Fitting a helical minibinder to a leucine-rich face of a transporter ATPase

A protein surface rich in leucine offers plenty of hydrocarbon to bury but few directional bonds to hold a partner in register. When charged and polar groups border it, a binder must cover the hydrocarbon without stranding those groups away from water. Such a site lies on the target here, the ATPase component of an ABC-type antimicrobial peptide transport system from Leptospiraceae. All structures and outcomes described are computed, and none is a measurement of binding.

The target sequence is MILRINNLSREYGKSKAVNGVSFDMNQSDYVAIVGPSGSGKTTLLSMITGMLSSTSGEVYFDTTKVSDMSNGELGNFRAKNIGLIFQFSELLPHLDVEENILLPALLVSKFSPKEYLEKCEYLIRSLHLESIRKSYPSKLSGGQIQMTAIARSLINEPELLLADEPSGDLDPENSELVRNLLYDFNSRGLTILLVTHDMNLAFDAKTIYEMREGEFTRVVK

The starting binder, of 66 residues, is PTKEERARKNAEEVKKDPELMEIAKRIAKKLAKHPETVGFTKEHQEVLEKVKDDDEEIVHYVLQFL

Here is the predicted structure of the unmutated complex.
């Protein structure tokens, strides 16, 4: 069991942004959380990553209780084990597309150099980034920046990918490329937790939870 | 391991492939030229100036602070 969330809550004054959420994920699971804006999906994801402290409850990755970790311990743990995709990603402005994608490889060294070059090529081809490979972020559309950031999040093949609306602002063709890439990585064993309002993207998940007003309201799938 | 120890190990792995090493050199030099982008201090910049002609040292040093 790679992820265990036990009665996780976040309160802001009288408001419960997340209210007693519990679920588990096994390796190679693909779980989607769907729901309207303000349902607590992003707050939940932020607590799972440790970027936001919980009011109560626990988060475990494998046998490790990450809810008890210091900020320094969390940073190292995330860098090694977790891929993150945000809705509005940023790139390092002075690096081109290829360099942005490969930067995490230099910091972790999980694979051989030759493997990293092959993985980078696969990601560039899969997301149709060939023509902008040497372009800098100032010359890219918001969608091209997002596609590059998605590739960057996958270069190290993390133990768990956490994606918050990864294709929410993409046109249909680019959204389909992202959908297919996530499906392919999950079929190869990547564990994915996806937060989205897009049911076409969510439908590839093995399990879909619906969230409203800080609580899971039903299992859709 | 410390950040410095990880960076040293990572730099040695990158060095094993000339193509990846060239990419790493370009990245490190670009970030060294734009220290505000990655939060390099004045002290970091002084070290980078001392090693600017040693590609392996530049890569090694920049990787410590990313």
């Amino acid at each position: 069991m790679i992820l265990r969330i036990n009665n996780l809550s976040r309160e802001y004054g009288k408001s419960k942004a997340v209210n007693g959420v519990s679920f588990d994920m096994n390796q190679s699971d693909y779980v989607a959380i769907v729901g309207p804006s303000g349902s607590g999906k992003t707050t939940l994801l932020s607590m799972i990553t440790g970027m936001l402290s919980s009011t109560s409850g626990e988060v475990y990755f494998d046998t490790t209780k990450v809810s008890d970790m210091s900020n320094g311990e969390l940073g190292n743990f995330r860098a090694k084990n977790i891929g993150l995709i945000f809705q509005f990603s940023e790139l390092l402005p002075h690096l081109d597309v290829e360099e942005n994608i490969l930067l995490p490889a230099l910091l972790v060294s999980k694979f051989s150099p030759k493997e990293y070059l092959e993985k980078c090529e696969y990601l560039i081809r899969s997301l149709h980034l060939e023509s902008i490979r040497k372009s800098y972020p100032s010359k890219l559309s918001g969608g091209q920046i997002q596609m590059t950031a998605i590739a960057r999040s996958l270069i190290n093949e993390p133990e768990l990918l956490l994606a918050d609306e990864p294709s929410g602002d993409l046109d249909p063709e680019n959204s389909e490329l992202v959908r297919n890439l996530l499906y392919d990585f999950n079929s190869r064993g990547l564990t994915i937790l996806l937060v989205t309002h897009d049911m076409n993207l969510a439908f590839d998940a093995k399990t879909i939870y619906e969230m409203r007003e800080g609580e899971f309201t039903r299992v859709v799938k | 391991p410390t950040k410095e120890e990880r960076a040293r190990k990572n730099a040695e792995e990158v060095k094993k492939d000339p193509e990846l090493m060239e990419i790493a050199k370009r990245i490190a030099k670009k970030l060294a030229k734009h220290p505000e982008t990655v939060g390099f201090t004045k002290e970091h910049q002084e070290v980078l100036e001392k090693v600017k002609d040693d590609d392996e040292e530049i890569v090694h040093y920049v990787l410590q602070f990313l």

The binder's second helix supplies much of the starting interface. Its L20, I23, A24, I27 and L31 lie across the target's L95, L102, L106, P113 and L117, while its R26 and K30 pair with target E99. The first helix reaches target L106, L107 and S109, a loop meets target H94, and binder L63 and L66 cover target L106 and L107. Each design is made from the incumbent, the best so far, and compared with it.

The K30L variant is likely to bind the target far less avidly than the incumbent. Binder K30, in the second helix, lays its carbon chain against target L95 and E99, forms a salt bridge with E99 and hydrogen bonds to target Y136. With leucine here, the model finds no reliable placement for the binder. Leucine offers hydrocarbon but no charged tip, which suggests that this polar anchor helps locate the whole helix. The lysine stays.

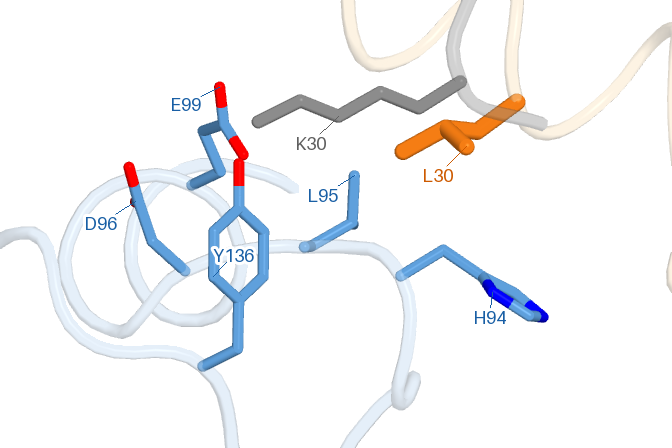
K30L beside target H94, L95, E99 and Y136, with the old side chain in gray, the new one in orange and target residues in blue. Here and below, any dashes link polar atoms that lie close in one sampled model; some don't hold up in repeat predictions, and the text doesn't count them.

According to the model, L20Y/M21W/Q64M likely enhances binding. In the second helix, tyrosine keeps the leucine's contacts with target L106, P113 and L117 and extends to Y116, and binder I27 now reaches target L106. A broad ring suits such a nonpolar patch. Positions 21 and 64 make no lasting contact before or after, but because the mutations arrive together, the tyrosine cannot be given the credit. All three enter the incumbent.

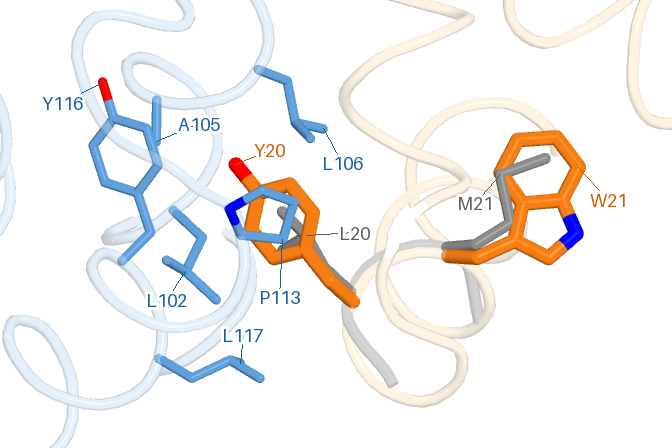
L20Y and M21W, with target L106, P113, Y116 and L117.

With V14A, binding is expected to increase relative to the incumbent. Valine in the first helix rests against target L106, whereas alanine only grazes L106 and P113. Elsewhere, binder I27 gains target L103, binder T37 gains target L92, and binder N10 bonds to the backbone of target L106 while losing its bond to S109. Removing a branched side chain may let the rest of the binder seat more closely, and alanine also favors a helix. The mutation is carried forward.

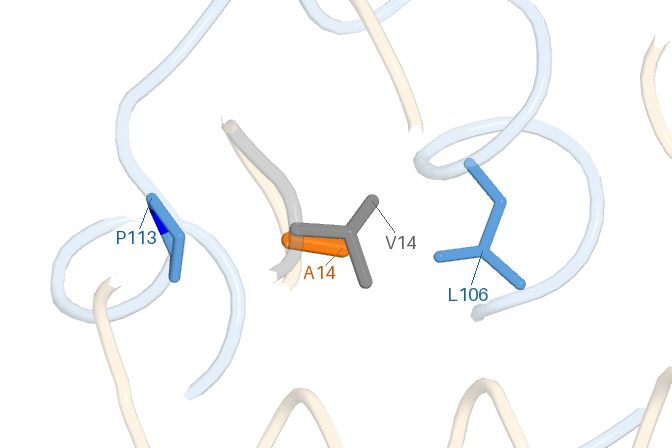
V14A beside target L106 and P113.

If D17L is applied, predicted binding stays flat. The aspartate, in the loop between the first two helices, touches target P113, and leucine touches both P113 and K114. The added hydrocarbon is probably too exposed at this edge to contribute much, and the incumbent stands.

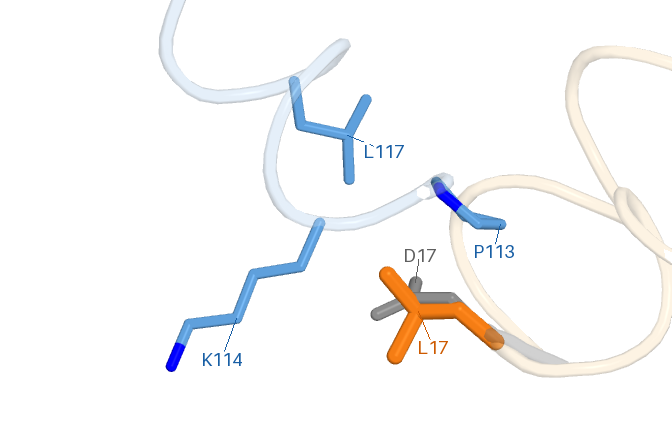
D17L with target P113, K114 and L117.

For predicted binding, E13I/L66V is neutral. In the first helix, isoleucine replaces the glutamate's glancing contacts with target S109 and P113 by a firmer one with P113. At the binder's C terminus, valine covers target L107 as leucine does, and binder N10 regains its bond to target S109. Both sites appear to tolerate these branched side chains, but neither mutation is kept.

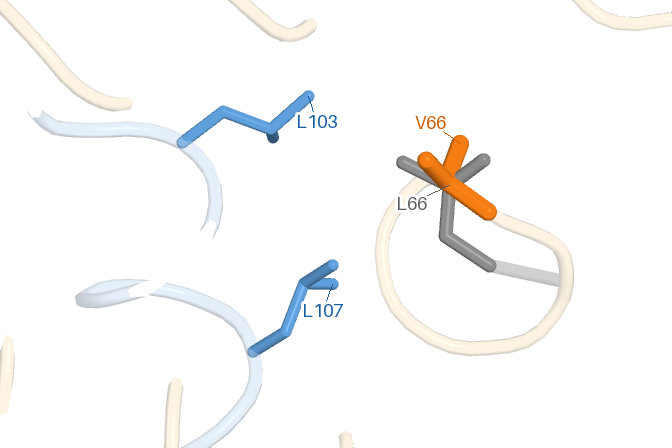
L66V beside target L103 and L107.

The P1M/D17N/Y20L variant is modelled to bind about as well as the incumbent. Position 1 stays off the target, and asparagine keeps the aspartate's contact with target P113. Returning to leucine at 20 gives up target Y116. Binder I27 and T37 lose target L106 and L92 respectively, while binder N10 and T37 gain hydrogen bonds to target S109 and H94. Either the ring is dispensable or the other changes offset its loss. The incumbent is unchanged.

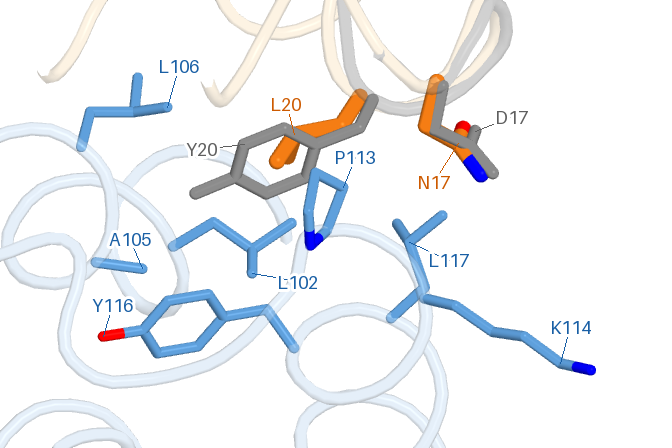
Y20L and D17N among target L106, P113, K114, Y116 and L117.

Y20F/H34N is likely to bind about as avidly as the incumbent. Phenylalanine reproduces the tyrosine's contacts with target L106, P113, Y116 and L117, so the hydroxyl seems unnecessary. In the loop after the second helix, asparagine preserves the histidine's contact with target H94 and adds a hydrogen bond to it, as does binder T37. Such bonds may do little more than replace bonds to water, and the pair is set aside.

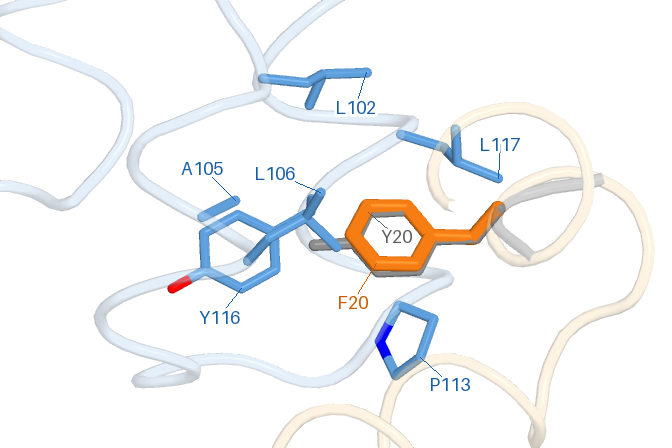
Y20F against target L106, P113, Y116 and L117.

The model suggests that N10L/H34N has no appreciable effect on binding. Binder N10, in the first helix, hydrogen bonds to the backbone of target L106 and L107 and touches S109. Leucine exchanges all this for a nonpolar contact with L107, while N34 again bonds to target H94. The new contacts may compensate for the lost ones, and neither mutation is adopted.

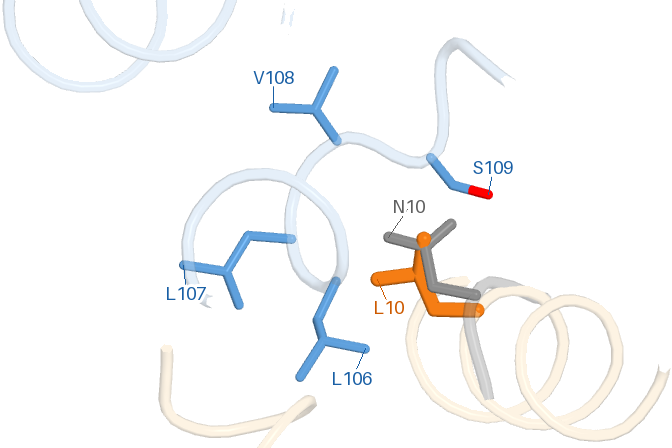
N10L beside target L106, L107 and S109.

With N10E/T37F, binding is expected to decrease relative to the incumbent. Glutamate also gives up the backbone bonds and simply touches target L107. In the binder's loop, phenylalanine retains the threonine's contacts with target P93 and H94 but loses L92. Since the design with N10L tolerates losing the same bonds, likelier causes are a carboxylate near leucine and backbone carbonyls, or a ring too bulky for the loop. These cannot be separated here, and both mutations are dropped.

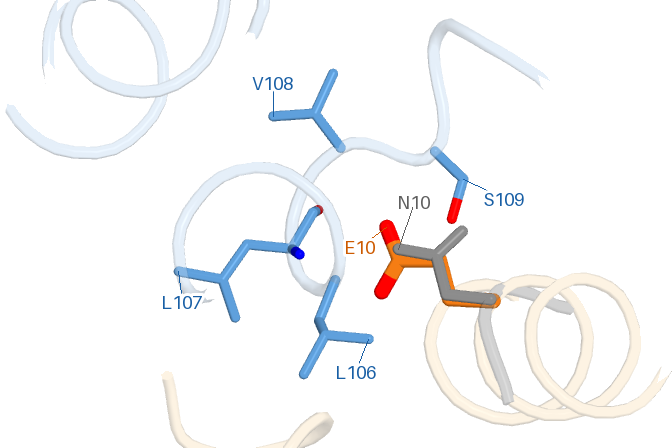
N10E beside target L106, L107 and S109.

If R8K is introduced, computed binding holds level. Neither side chain at this first-helix position makes a lasting contact with the target, and the positive charge is conserved. Binder T37 slips away from target L92 at no evident cost. The arginine remains.

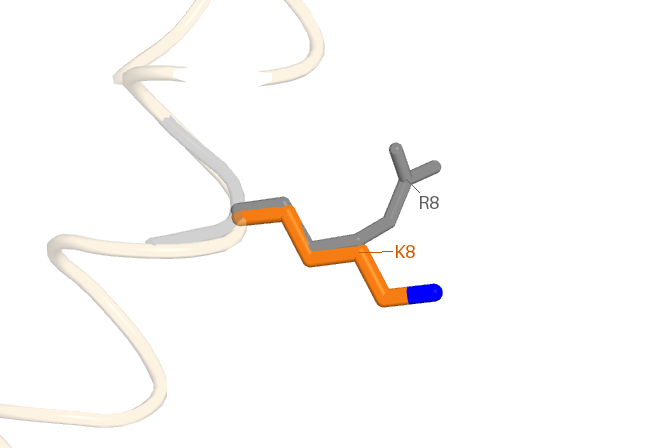
R8K, with no target residue near enough to be drawn.

As far as predicted binding goes, E13R is neutral. Where glutamate only brushes target S109 and P113, arginine hydrogen bonds to S109 and to the backbone of S109 and F111. Binder T37 again loses target L92. Ordering a long, flexible side chain and stripping away its water may cost as much as the new bonds return. The incumbent keeps E13.

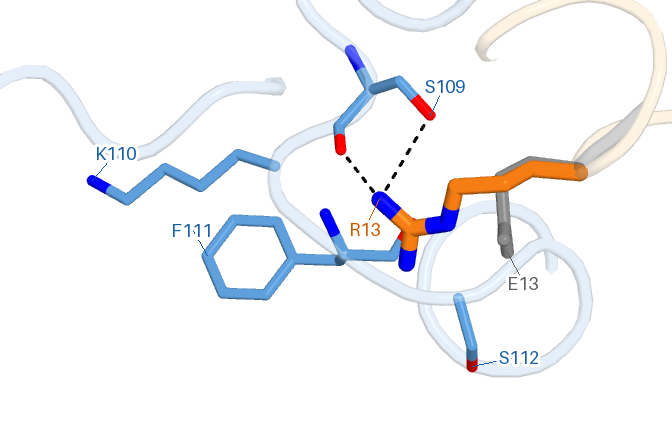
E13R with target S109, K110, F111 and S112.

The E13R/E36D variant is predicted to bind the target about as well as the incumbent. Arginine makes the same bonds to target S109 and F111, and shortening binder E36 to aspartate removes a faint loop contact with target H94. As E13R alone is also neutral, that contact seems to matter little. Neither change is retained.

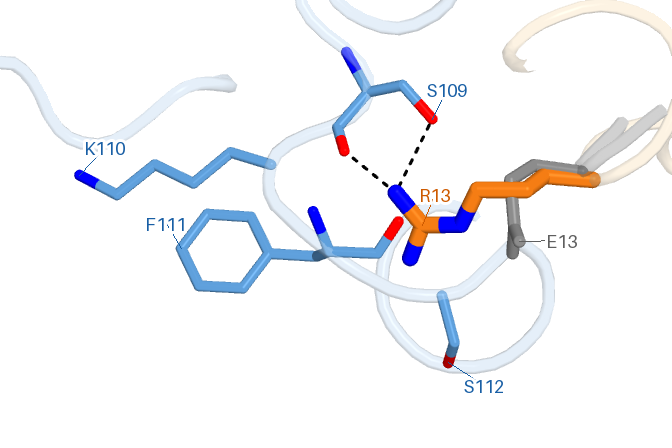
E13R, in the design that also carries E36D, near target S109 and F111.

D17E/R26S/K30R is likely to match the incumbent in binding. Glutamate at 17 adds target L117 to the contact with P113. Serine at 26 trades the arginine's salt bridge with target E99 for a hydrogen bond and removes a positive charge from beside target K134. Arginine at 30 keeps the lysine's salt bridge to target E99, its bond to Y136 and its contact with L95, and also lies against H94 and Y136. Binder I23 and E19 approach target E98, the latter bringing like charges together. Preserving a cation at 30 plausibly keeps the helix anchored, but the incumbent stands.

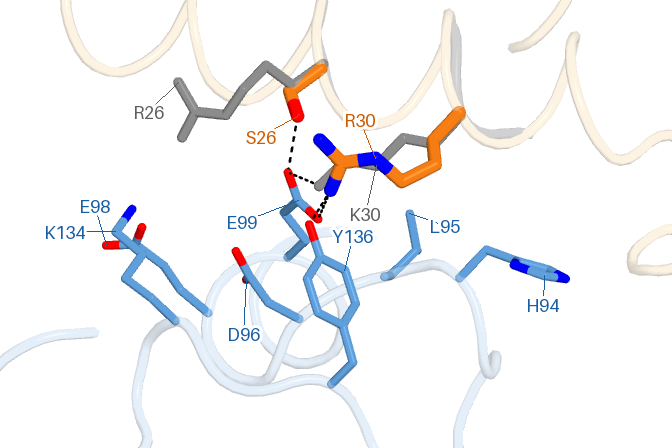
K30R and R26S among target H94, L95, E99, K134 and Y136.

By the model's account, P1M/H60F likely enhances binding. Neither the N-terminal position nor position 60, in the fourth helix, has a lasting target contact before or after. Binder V38 takes over from T37 against target L92, but the contacts do not explain the gain. P1M appeared earlier in a neutral combination, which hints at a role for F60 without isolating it. Both mutations join the incumbent.

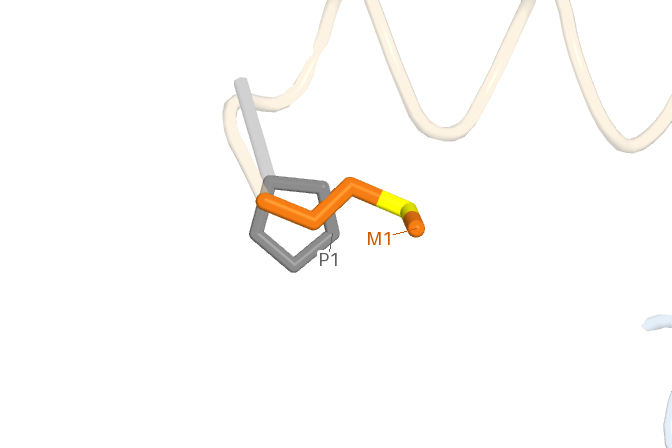
P1M, with no target residue close enough to appear.

With E19D/I23V, binding is expected to stay level with the incumbent. Both mutations shorten second-helix side chains by one carbon. Aspartate only skims target L117, against which the glutamate rests, while valine maintains the isoleucine's contact with target L102. This stretch apparently tolerates modest trimming, and the longer residues stay.

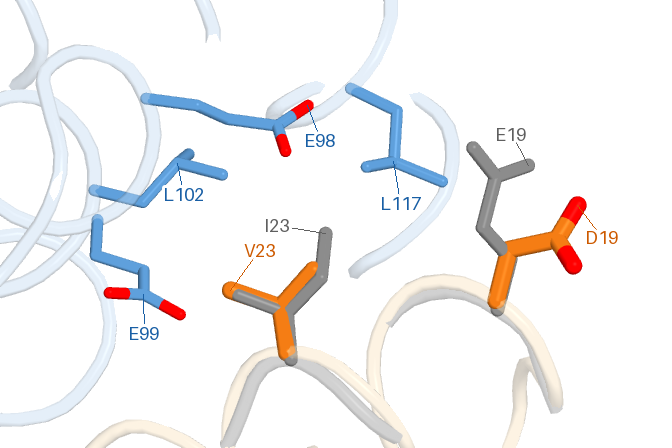
I23V and E19D with target E98, E99, L102 and L117.

If Y20F/K30Y is applied, predicted binding goes down. Tyrosine at 30 still touches target L95 and bonds to Y136, but loses the lysine's salt bridge and contact with E99. Phenylalanine at 20 keeps target P113, Y116 and L117 but this time misses L106. Binder L31 leaves target L95, and binder E19 nears the like charge of target E98. Because Y20F was tolerated in another pairing, the missing cation is the likelier cause, consistent with K30L and K30R. The pair is discarded.

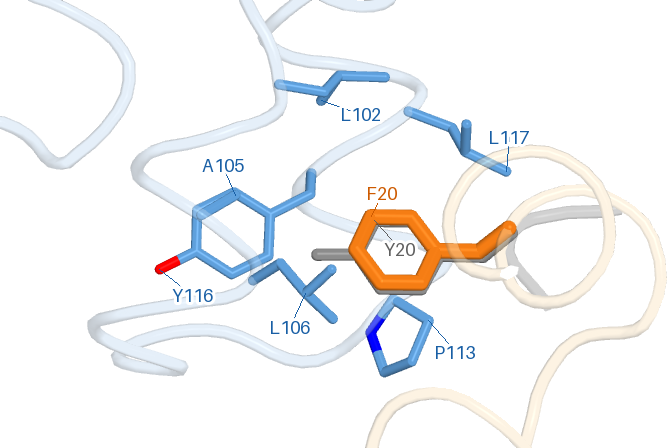
Y20F with target L106, P113, Y116 and L117.

In terms of predicted binding, A11V/D17N/Y20L is neutral. Position 11, in the first helix, stays clear of the target, and asparagine at 17 keeps the contact with target P113. Leucine at 20 again forfeits target Y116, and binder I27 again loses target L106. This repetition suggests that covering target L106, P113 and L117 from position 20 is enough in this background. The incumbent is retained.

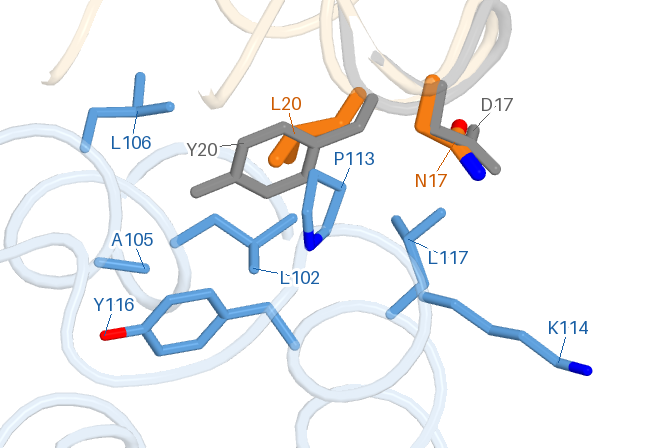
Y20L and D17N near target L106, P113, Y116 and L117.

The best design overall therefore carries P1M/V14A/L20Y/M21W/H60F/Q64M. It is predicted to bind far better than the starting binder, with a confidently modelled interface.

Its sequence is MTKEERARKNAEEAKKDPEYWEIAKRIAKKLAKHPETVGFTKEHQEVLEKVKDDDEEIVFYVLMFL

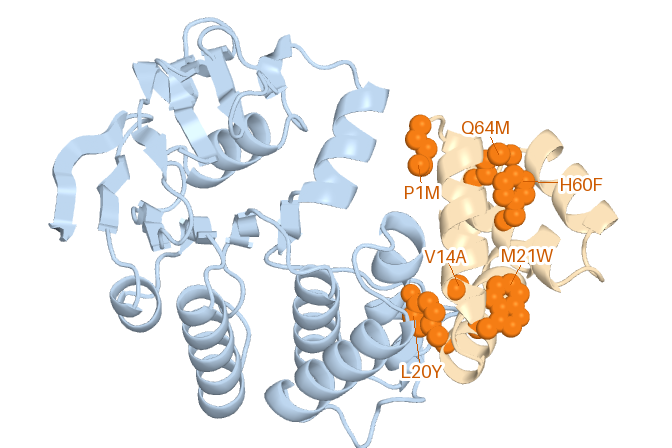
The final complex, with the target in pale blue, the binder in pale orange and side chains that differ from the start as orange spheres.

The predictions favor a binder that combines a charged anchor with a nonpolar helical face. Binder position 30 wants a long cation, lysine or arginine, that can lie along target L95 and reach E99 and Y136. Positions 20, 23, 24, 27 and 31, helped by 63 and 66, cover the target's leucines. Tyrosine, phenylalanine and leucine all appear acceptable at 20, and isoleucine or valine at 23, while the rest of the second-helix set was never varied. At position 14, beside target L106, the smaller alanine is preferred to valine.

The predictions are more permissive at the rim, where extra hydrogen bonds or hydrocarbon at binder positions 13, 17 and 34 bring no evident gain. They argue against an uncharged residue at 30, and against combining glutamate at 10 with phenylalanine at 37. They also favor retaining M1, W21, F60 and M64, which arrive in improved designs without steadily touching the target and whose individual contributions remain unresolved.